The target is a DUF4332 domain-containing protein from Candidatus Lokiarchaeota archaeon.

Target sequence: MEIIKYLGDLLAEKLDIKPAAARGLLKLGIMDRFGPFKVLNQLNFNDYKEVIQHEVKNRLELLEISNIEAIIEWLINSLVENQSIITLGEV

Starting nanobody, numbered sequentially along the chain: EVQLVESGGGLVQAGGSLRLSCAASGSIAGITVMGWYRQAPGKQRVVVASITDTGRIDYSNSVKGRFTISRDNAKNTVYLQMNSLKPEDTAVYYCWLETLDQTEYWGQGTQVTVSS

All structures here are computed, so every effect on binding should be read as a prediction and not a measurement.

## Candidate 1: position 56

With phenylalanine in place of Arg56 in CDR2, the candidate far outperforms the starting design in silico. Arginine hydrogen-bonds to the backbone of the target's Met31 and Asp32, whereas the ring lies against Asp32 and the Phe34, Gly35 and Pro36 stretch. The binder's Ser50 and Thr52 also reach target Pro36, and Ser50 meets Phe37. Closer packing along this largely nonpolar loop plausibly outweighs the lost bonds, and the candidate becomes the incumbent.

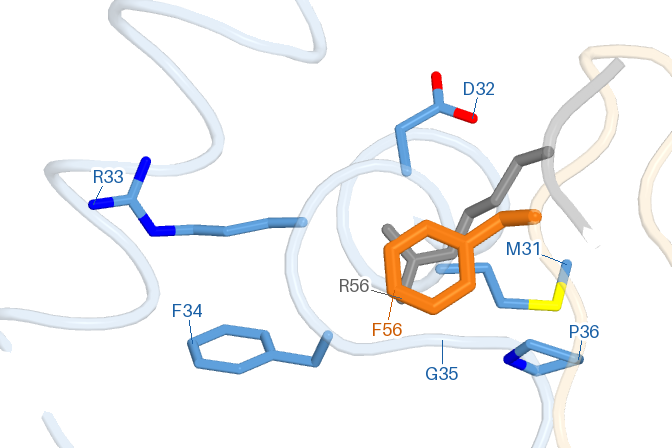
Phenylalanine (orange) in place of Arg56 (gray), with target residues Met31 to Pro36 in blue. In every panel, a dashed line is a polar contact in that particular model; the text goes by what most predictions agree on, which may be fewer bonds.

## Candidate 2: position 54

Isoleucine in place of Thr54, also in CDR2, has a large negative predicted effect. The threonine's hydrogen bond to target Asp32 gives way to packing against target Arg59, and the binder's Phe56 loses touch with Phe34. In this setting, the new contact apparently does not repay those losses.

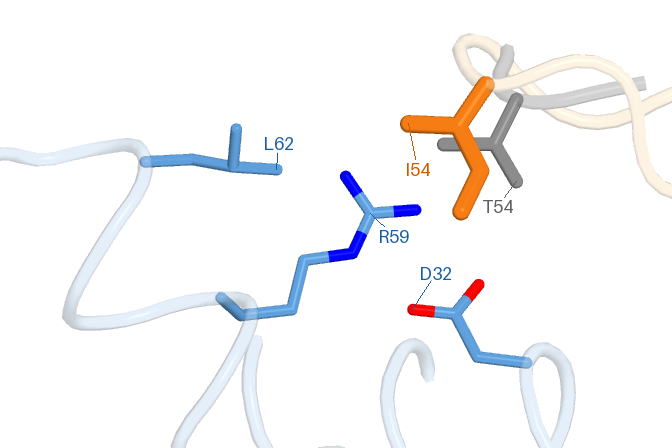
Isoleucine in place of Thr54, with target Asp32, Arg59 and Leu62.

## Candidate 3: position 59

Carrying proline in place of Tyr59 in CDR2, this candidate underperforms badly in silico. The tyrosine only grazes target Phe37, yet the variant cannot be placed reliably on the target. Proline lacks an amide hydrogen and restricts the backbone, so it may distort the strand that holds the binder's neighboring Asp58.

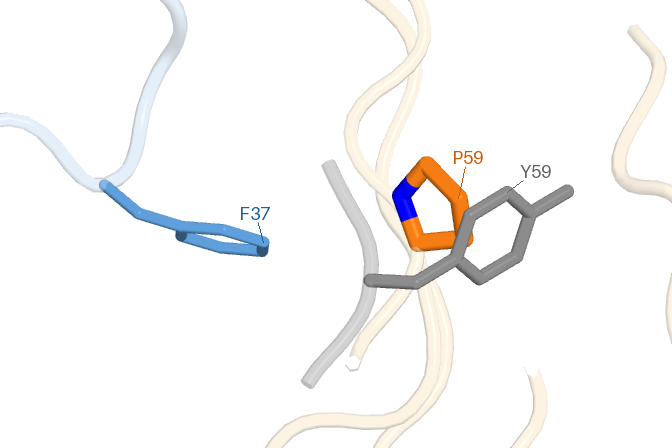
Proline in place of Tyr59, with target Phe37.

## Candidate 4: position 50

For leucine in place of Ser50 in CDR2, the predicted effect is positive. Both residues contact the target's Pro36 and Phe37, but leucine offers their rings a larger hydrophobic surface, the likely source of the gain. The binder's Phe56 meanwhile withdraws from target Phe34, Gly35 and Pro36, keeping only Asp32. Leu50 joins Phe56 in the incumbent.

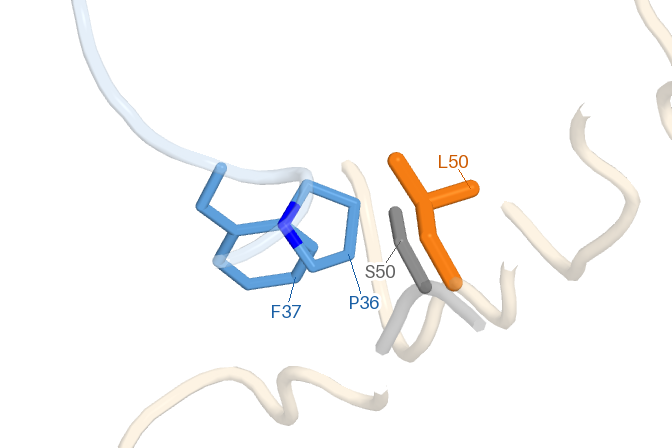
Leucine in place of Ser50, with target Pro36 and Phe37.

## Candidate 5: position 56

Tryptophan in place of Phe56 underperforms the incumbent in silico. The larger ring extends from target Asp32 along to Pro36, and the binder's Leu100 gains target Leu28. However, the binder's Thr52 loses Met31 and its Asp58 loses Gly35. The indole may be making room for itself at its neighbors' expense.

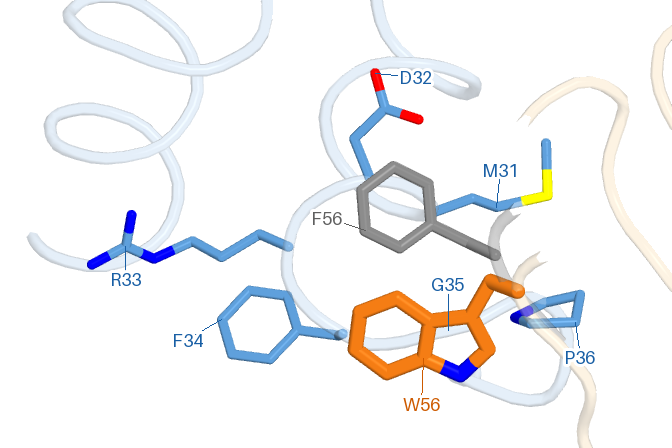
Tryptophan in place of Phe56, with target Met31 to Pro36.

## Candidate 6: positions 54 and 101

Isoleucine in place of Thr54, together with glutamate in place of Asp101 in CDR3, outperforms the incumbent in silico. Aspartate only brushes the target's Ala20 and Ala21, while the longer glutamate rests against both and forms a salt bridge with Lys18. Thr54, by now hydrogen-bonded to target Arg59, is replaced by a side chain that packs against that arginine.

The salt bridge is an attractive explanation, since Ile54 alone fared poorly in candidate 2. That test preceded Leu50, however, and Glu101 is not tested alone, so the credit belongs to the pair. Both edits are carried forward.

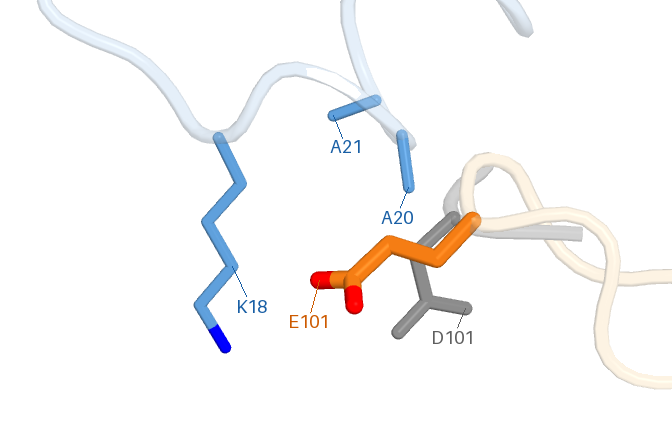
Glutamate in place of Asp101, with target Lys18, Ala20 and Ala21.

## Candidate 7: position 100

Isoleucine in place of Leu100 in CDR3 leaves predicted performance essentially unchanged. It keeps leucine's contacts with Ala21, Gly24 and Leu25 on the target helix and adds Leu28. Elsewhere, the binder's Thr52 leaves Met31 and its Gln102 loses a hydrogen bond to Lys27. Either aliphatic isomer seems to suit this patch, and the incumbent retains leucine.

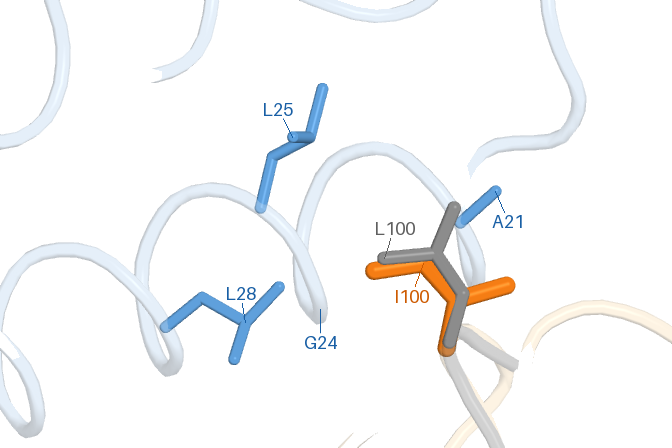
Isoleucine in place of Leu100, with target Ala21, Gly24, Leu25 and Leu28.

## Candidate 8: position 32

With isoleucine in place of Thr32 in CDR1, the predicted effect is negative. Threonine sits against target Leu28, and isoleucine reaches Met31 as well, but the hydrogen bond from the binder's Gln102 to Lys27 disappears. That bond was also lost in candidate 7 without net harm, so the added bulk may be the more relevant difference.

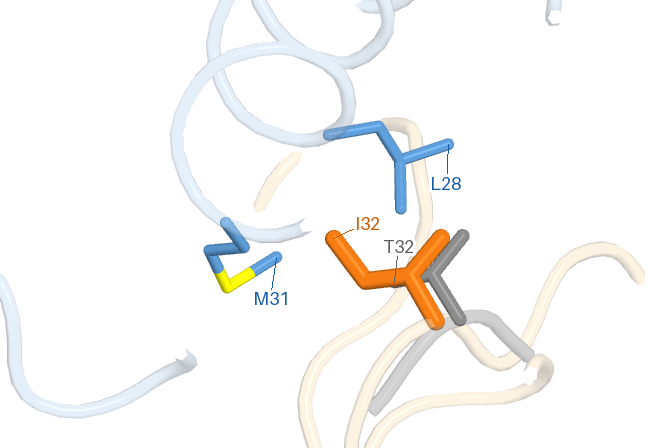
Isoleucine in place of Thr32, with target Leu28 and Met31.

## Candidate 9: positions 33 and 56

Combining isoleucine in place of Val33 in CDR1 with arginine in place of Phe56 gives a neutral predicted effect. Ile33 contacts target Met31 just as valine does. Arg56 trades the ring's packing against target Asp32 for a hydrogen bond to its backbone and a contact with Gly35. The binder's Ile54 gains Asp32, while its Thr52 loses Met31.

The ring so helpful in candidate 1 may matter less now that Leu50 covers the target loop, although the paired edits could mask each other. Neither is kept.

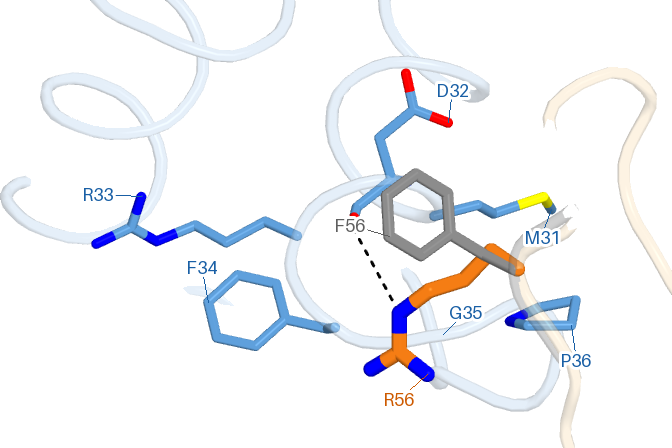
Arginine in place of Phe56, with target Met31 to Pro36.

## Candidate 10: position 52

Leucine in place of Thr52 in CDR2 underperforms by a wide margin in silico. Threonine fits against both Met31 and Pro36 of the target, and with leucine the modeling finds no dependable binding arrangement. The space between helix and loop is probably too tight for the longer side chain.

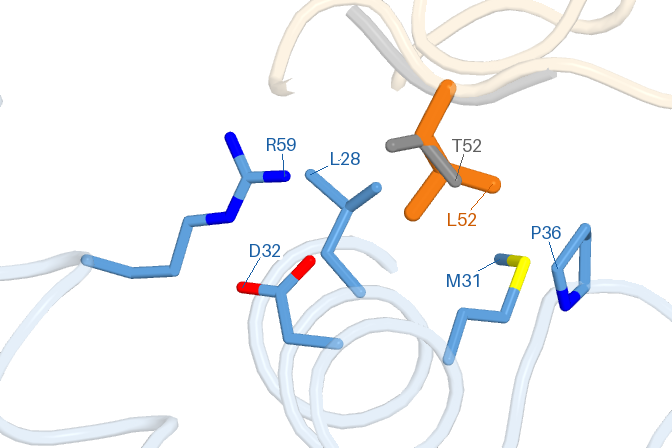
Leucine in place of Thr52, laid onto the incumbent's pose, with target Leu28, Met31, Asp32, Pro36 and Arg59.

## Candidate 11: position 32

Given valine in place of Thr32, the candidate matches the incumbent in silico and is not adopted. Valine has nearly the shape of threonine and preserves the contact with target Leu28, though the binder's Thr52 slips off Met31. Together with candidate 8, this suggests that size matters more here than the hydroxyl.

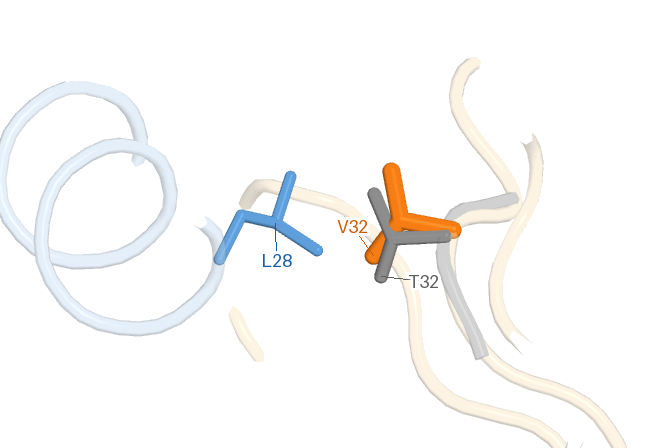
Valine in place of Thr32, with target Leu28.

## Candidate 12: position 56

Tryptophan in place of Phe56, now alongside Ile54 and Glu101, again has a negative predicted effect. The indole adds target Pro36 to the existing Asp32 contact, and the binder's Thr52 once more loses Met31. Since neutral candidates share that loss, the contacts do not fully explain the result, but the large ring is disfavored in both backgrounds.

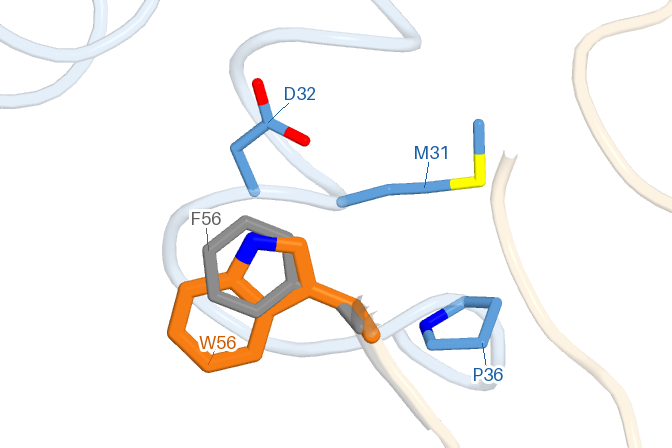
Tryptophan in place of Phe56, with target Met31, Asp32 and Pro36.

## Candidate 13: positions 53 and 58

Asparagine in place of Asp53 and valine in place of Asp58, both in CDR2, together have a strongly negative predicted effect. In the incumbent, Asp53 forms a salt bridge with target Arg59, while Asp58 lies along Gly35, Pro36 and Phe37 and hydrogen-bonds to the Phe37 backbone. The variant has no trustworthy modeled placement. Asparagine removes the charge needed for the bridge and valine has no side-chain bonding group, but their shares of the damage cannot be separated.

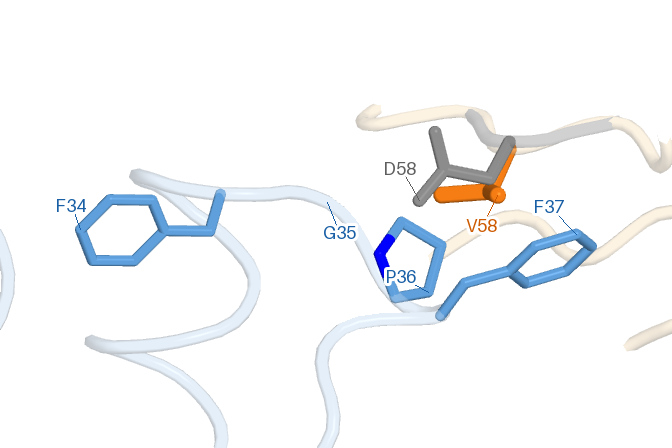
Valine in place of Asp58, laid onto the incumbent's pose, with target Phe34 to Phe37.

## Candidate 14: position 59

The predicted effect of leucine in place of Tyr59 is negligible, and tyrosine stays. Both side chains make only glancing contact with target Phe37, and the binder's Thr52 loses Met31. This tolerance supports the inference that proline's problem in candidate 3 lies in the backbone and not in the missing ring.

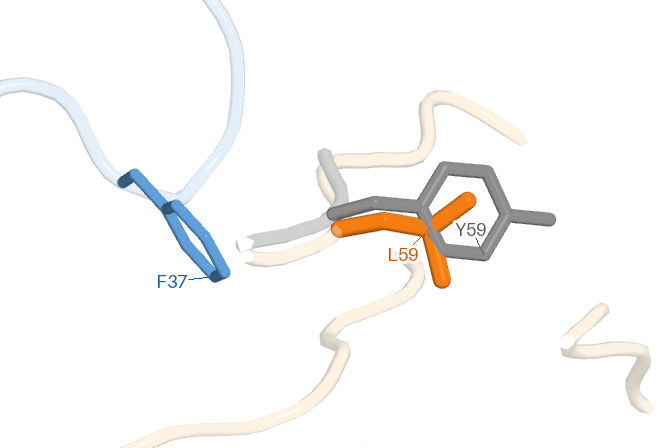
Leucine in place of Tyr59, with target Phe37.

## Candidate 15: position 56

With asparagine in place of Phe56, the candidate performs on a par with the incumbent in silico. Instead of leaning on target Asp32, the amide hydrogen-bonds to the backbone of Met31 and Asp32, as the original arginine did. Polar bonding and modest ring packing appear interchangeable at this stage. The incumbent keeps phenylalanine.

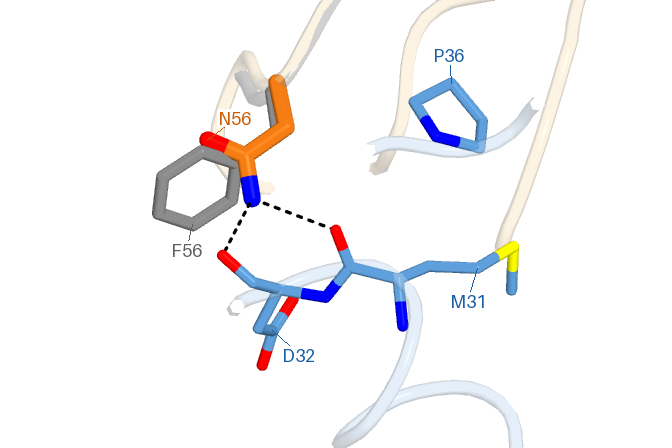
Asparagine in place of Phe56, with target Met31, Asp32 and Pro36.

## Candidate 16: positions 58 and 101

Threonine in place of Asp58, paired with glutamine in place of Glu101, severely underperforms in silico. The model yields no credible complex from which to read new contacts. Glutamine cannot maintain the salt bridge to target Lys18, and branched threonine may not reproduce aspartate's hydrogen bond to the Phe37 backbone. Either change, or both, could be responsible.

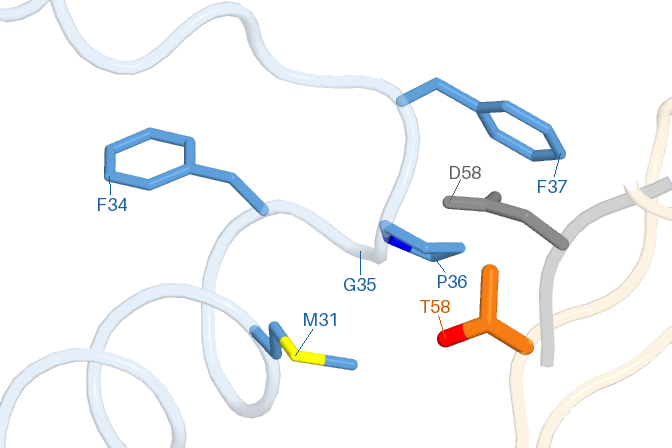
Threonine in place of Asp58, with target Met31 and Phe34 to Phe37.

## Candidate 17: position 100

Phenylalanine in place of Leu100 has a large negative predicted effect. The ring keeps the target's Ala21 and Leu25 and gains Leu28, but gives up Gly24. The binder's Glu101 also loses its packing against Ala20, Gln102 against Lys27, and Thr52 against Met31. Because isoleucine is tolerated here, the likely problem is a rigid, bulky ring that keeps CDR3 from settling close to the helix.

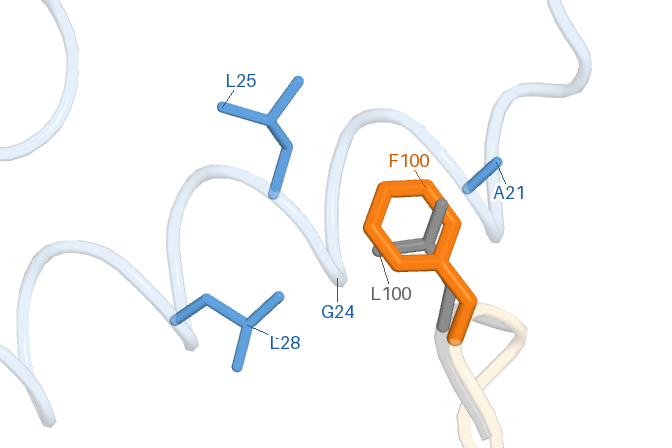
Phenylalanine in place of Leu100, with target Ala21, Gly24, Leu25 and Leu28.

## Candidate 18: position 58

On its own, isoleucine in place of Asp58 makes the design underperform drastically in silico. The position of the variant on the target is uncertain, and its side chain cannot replace aspartate's hydrogen bond to the Phe37 backbone. Changing this residue is therefore enough to cause a loss like those of candidates 13 and 16. All three replacements are uncharged and beta-branched, so the loss of the carboxylate, an awkward shape, or both may be at fault.

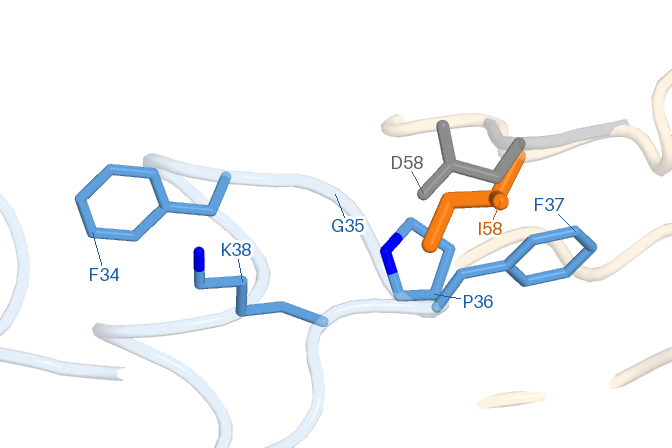
Isoleucine in place of Asp58, laid onto the incumbent's pose, with target Phe34 to Lys38.

## Candidate 19: position 32

For arginine in place of Thr32, the predicted effect is sharply negative. Arginine still touches target Leu28 and gains no other partner, so the contacts alone do not account for the drop. A long, charged side chain beside a leucine is plausibly a poor fit, in keeping with the preference for small residues seen in candidates 8 and 11.

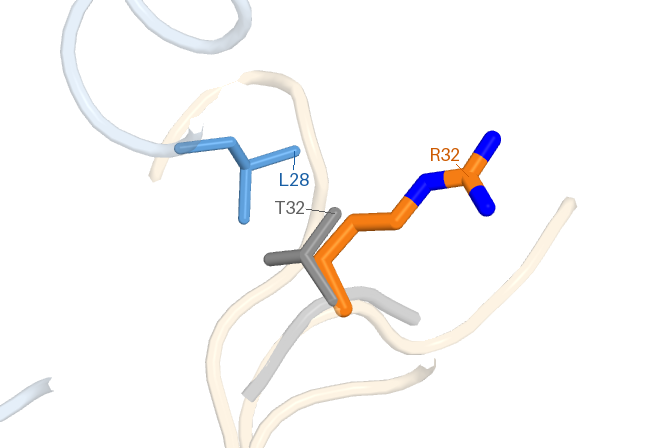
Arginine in place of Thr32, with target Leu28.

## The resulting design

The best design overall is candidate 6, which carries Leu50, Ile54, Phe56 and Glu101. It far outperforms the starting nanobody in silico, and its interface is predicted with confidence.

Final sequence: EVQLVESGGGLVQAGGSLRLSCAASGSIAGITVMGWYRQAPGKQRVVVALITDIGFIDYSNSVKGRFTISRDNAKNTVYLQMNSLKPEDTAVYYCWLETLEQTEYWGQGTQVTVSS

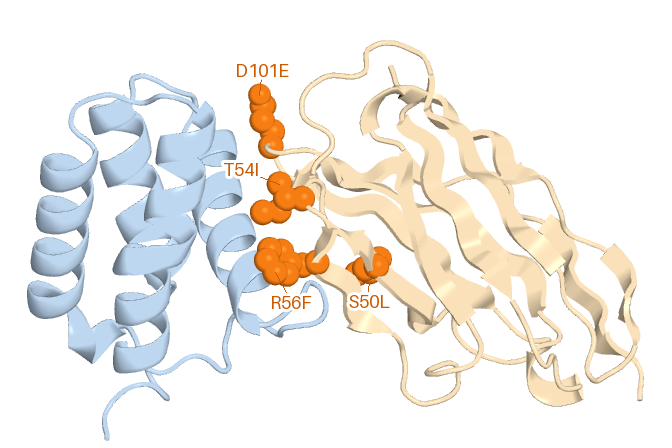
The whole final complex, with the target in pale blue, the binder in pale orange and the side chains that differ from the start as orange spheres.

## What the target asks of a binder

Along the target's Gly35 to Phe37 loop, the predictions favor hydrophobic cover next to a well-placed polar group. The binder's Leu50 and framework Val47 supply the cover, and Asp58 bonds to the loop backbone, with every replacement for it faring poorly. Compact Thr52 fits between target Met31 and Pro36. Binder position 56 is more permissive, accepting phenylalanine or, in the later background, asparagine.

Against the target helix from Ala20 to Met31, the models favor small or medium side chains: threonine or valine at binder position 32, valine retained at 33, and leucine or isoleucine at 100, with Gln102 hydrogen-bonding to target Ala20 and Lys27. The best design also pairs acids with the target's basic residues, Asp53 with Arg59 and Glu101 with Lys18, although neither bridge is tested in isolation. Its Ile54 lies against Arg59 and is favored only in the company of Leu50 and Glu101.

The predictions argue against proline at binder position 59 and against excess bulk, namely isoleucine or arginine at 32, leucine at 52, tryptophan at 56 and phenylalanine at 100. A side chain that touches more of this target does not necessarily improve predicted binding, especially when its neighbors lose their own contacts.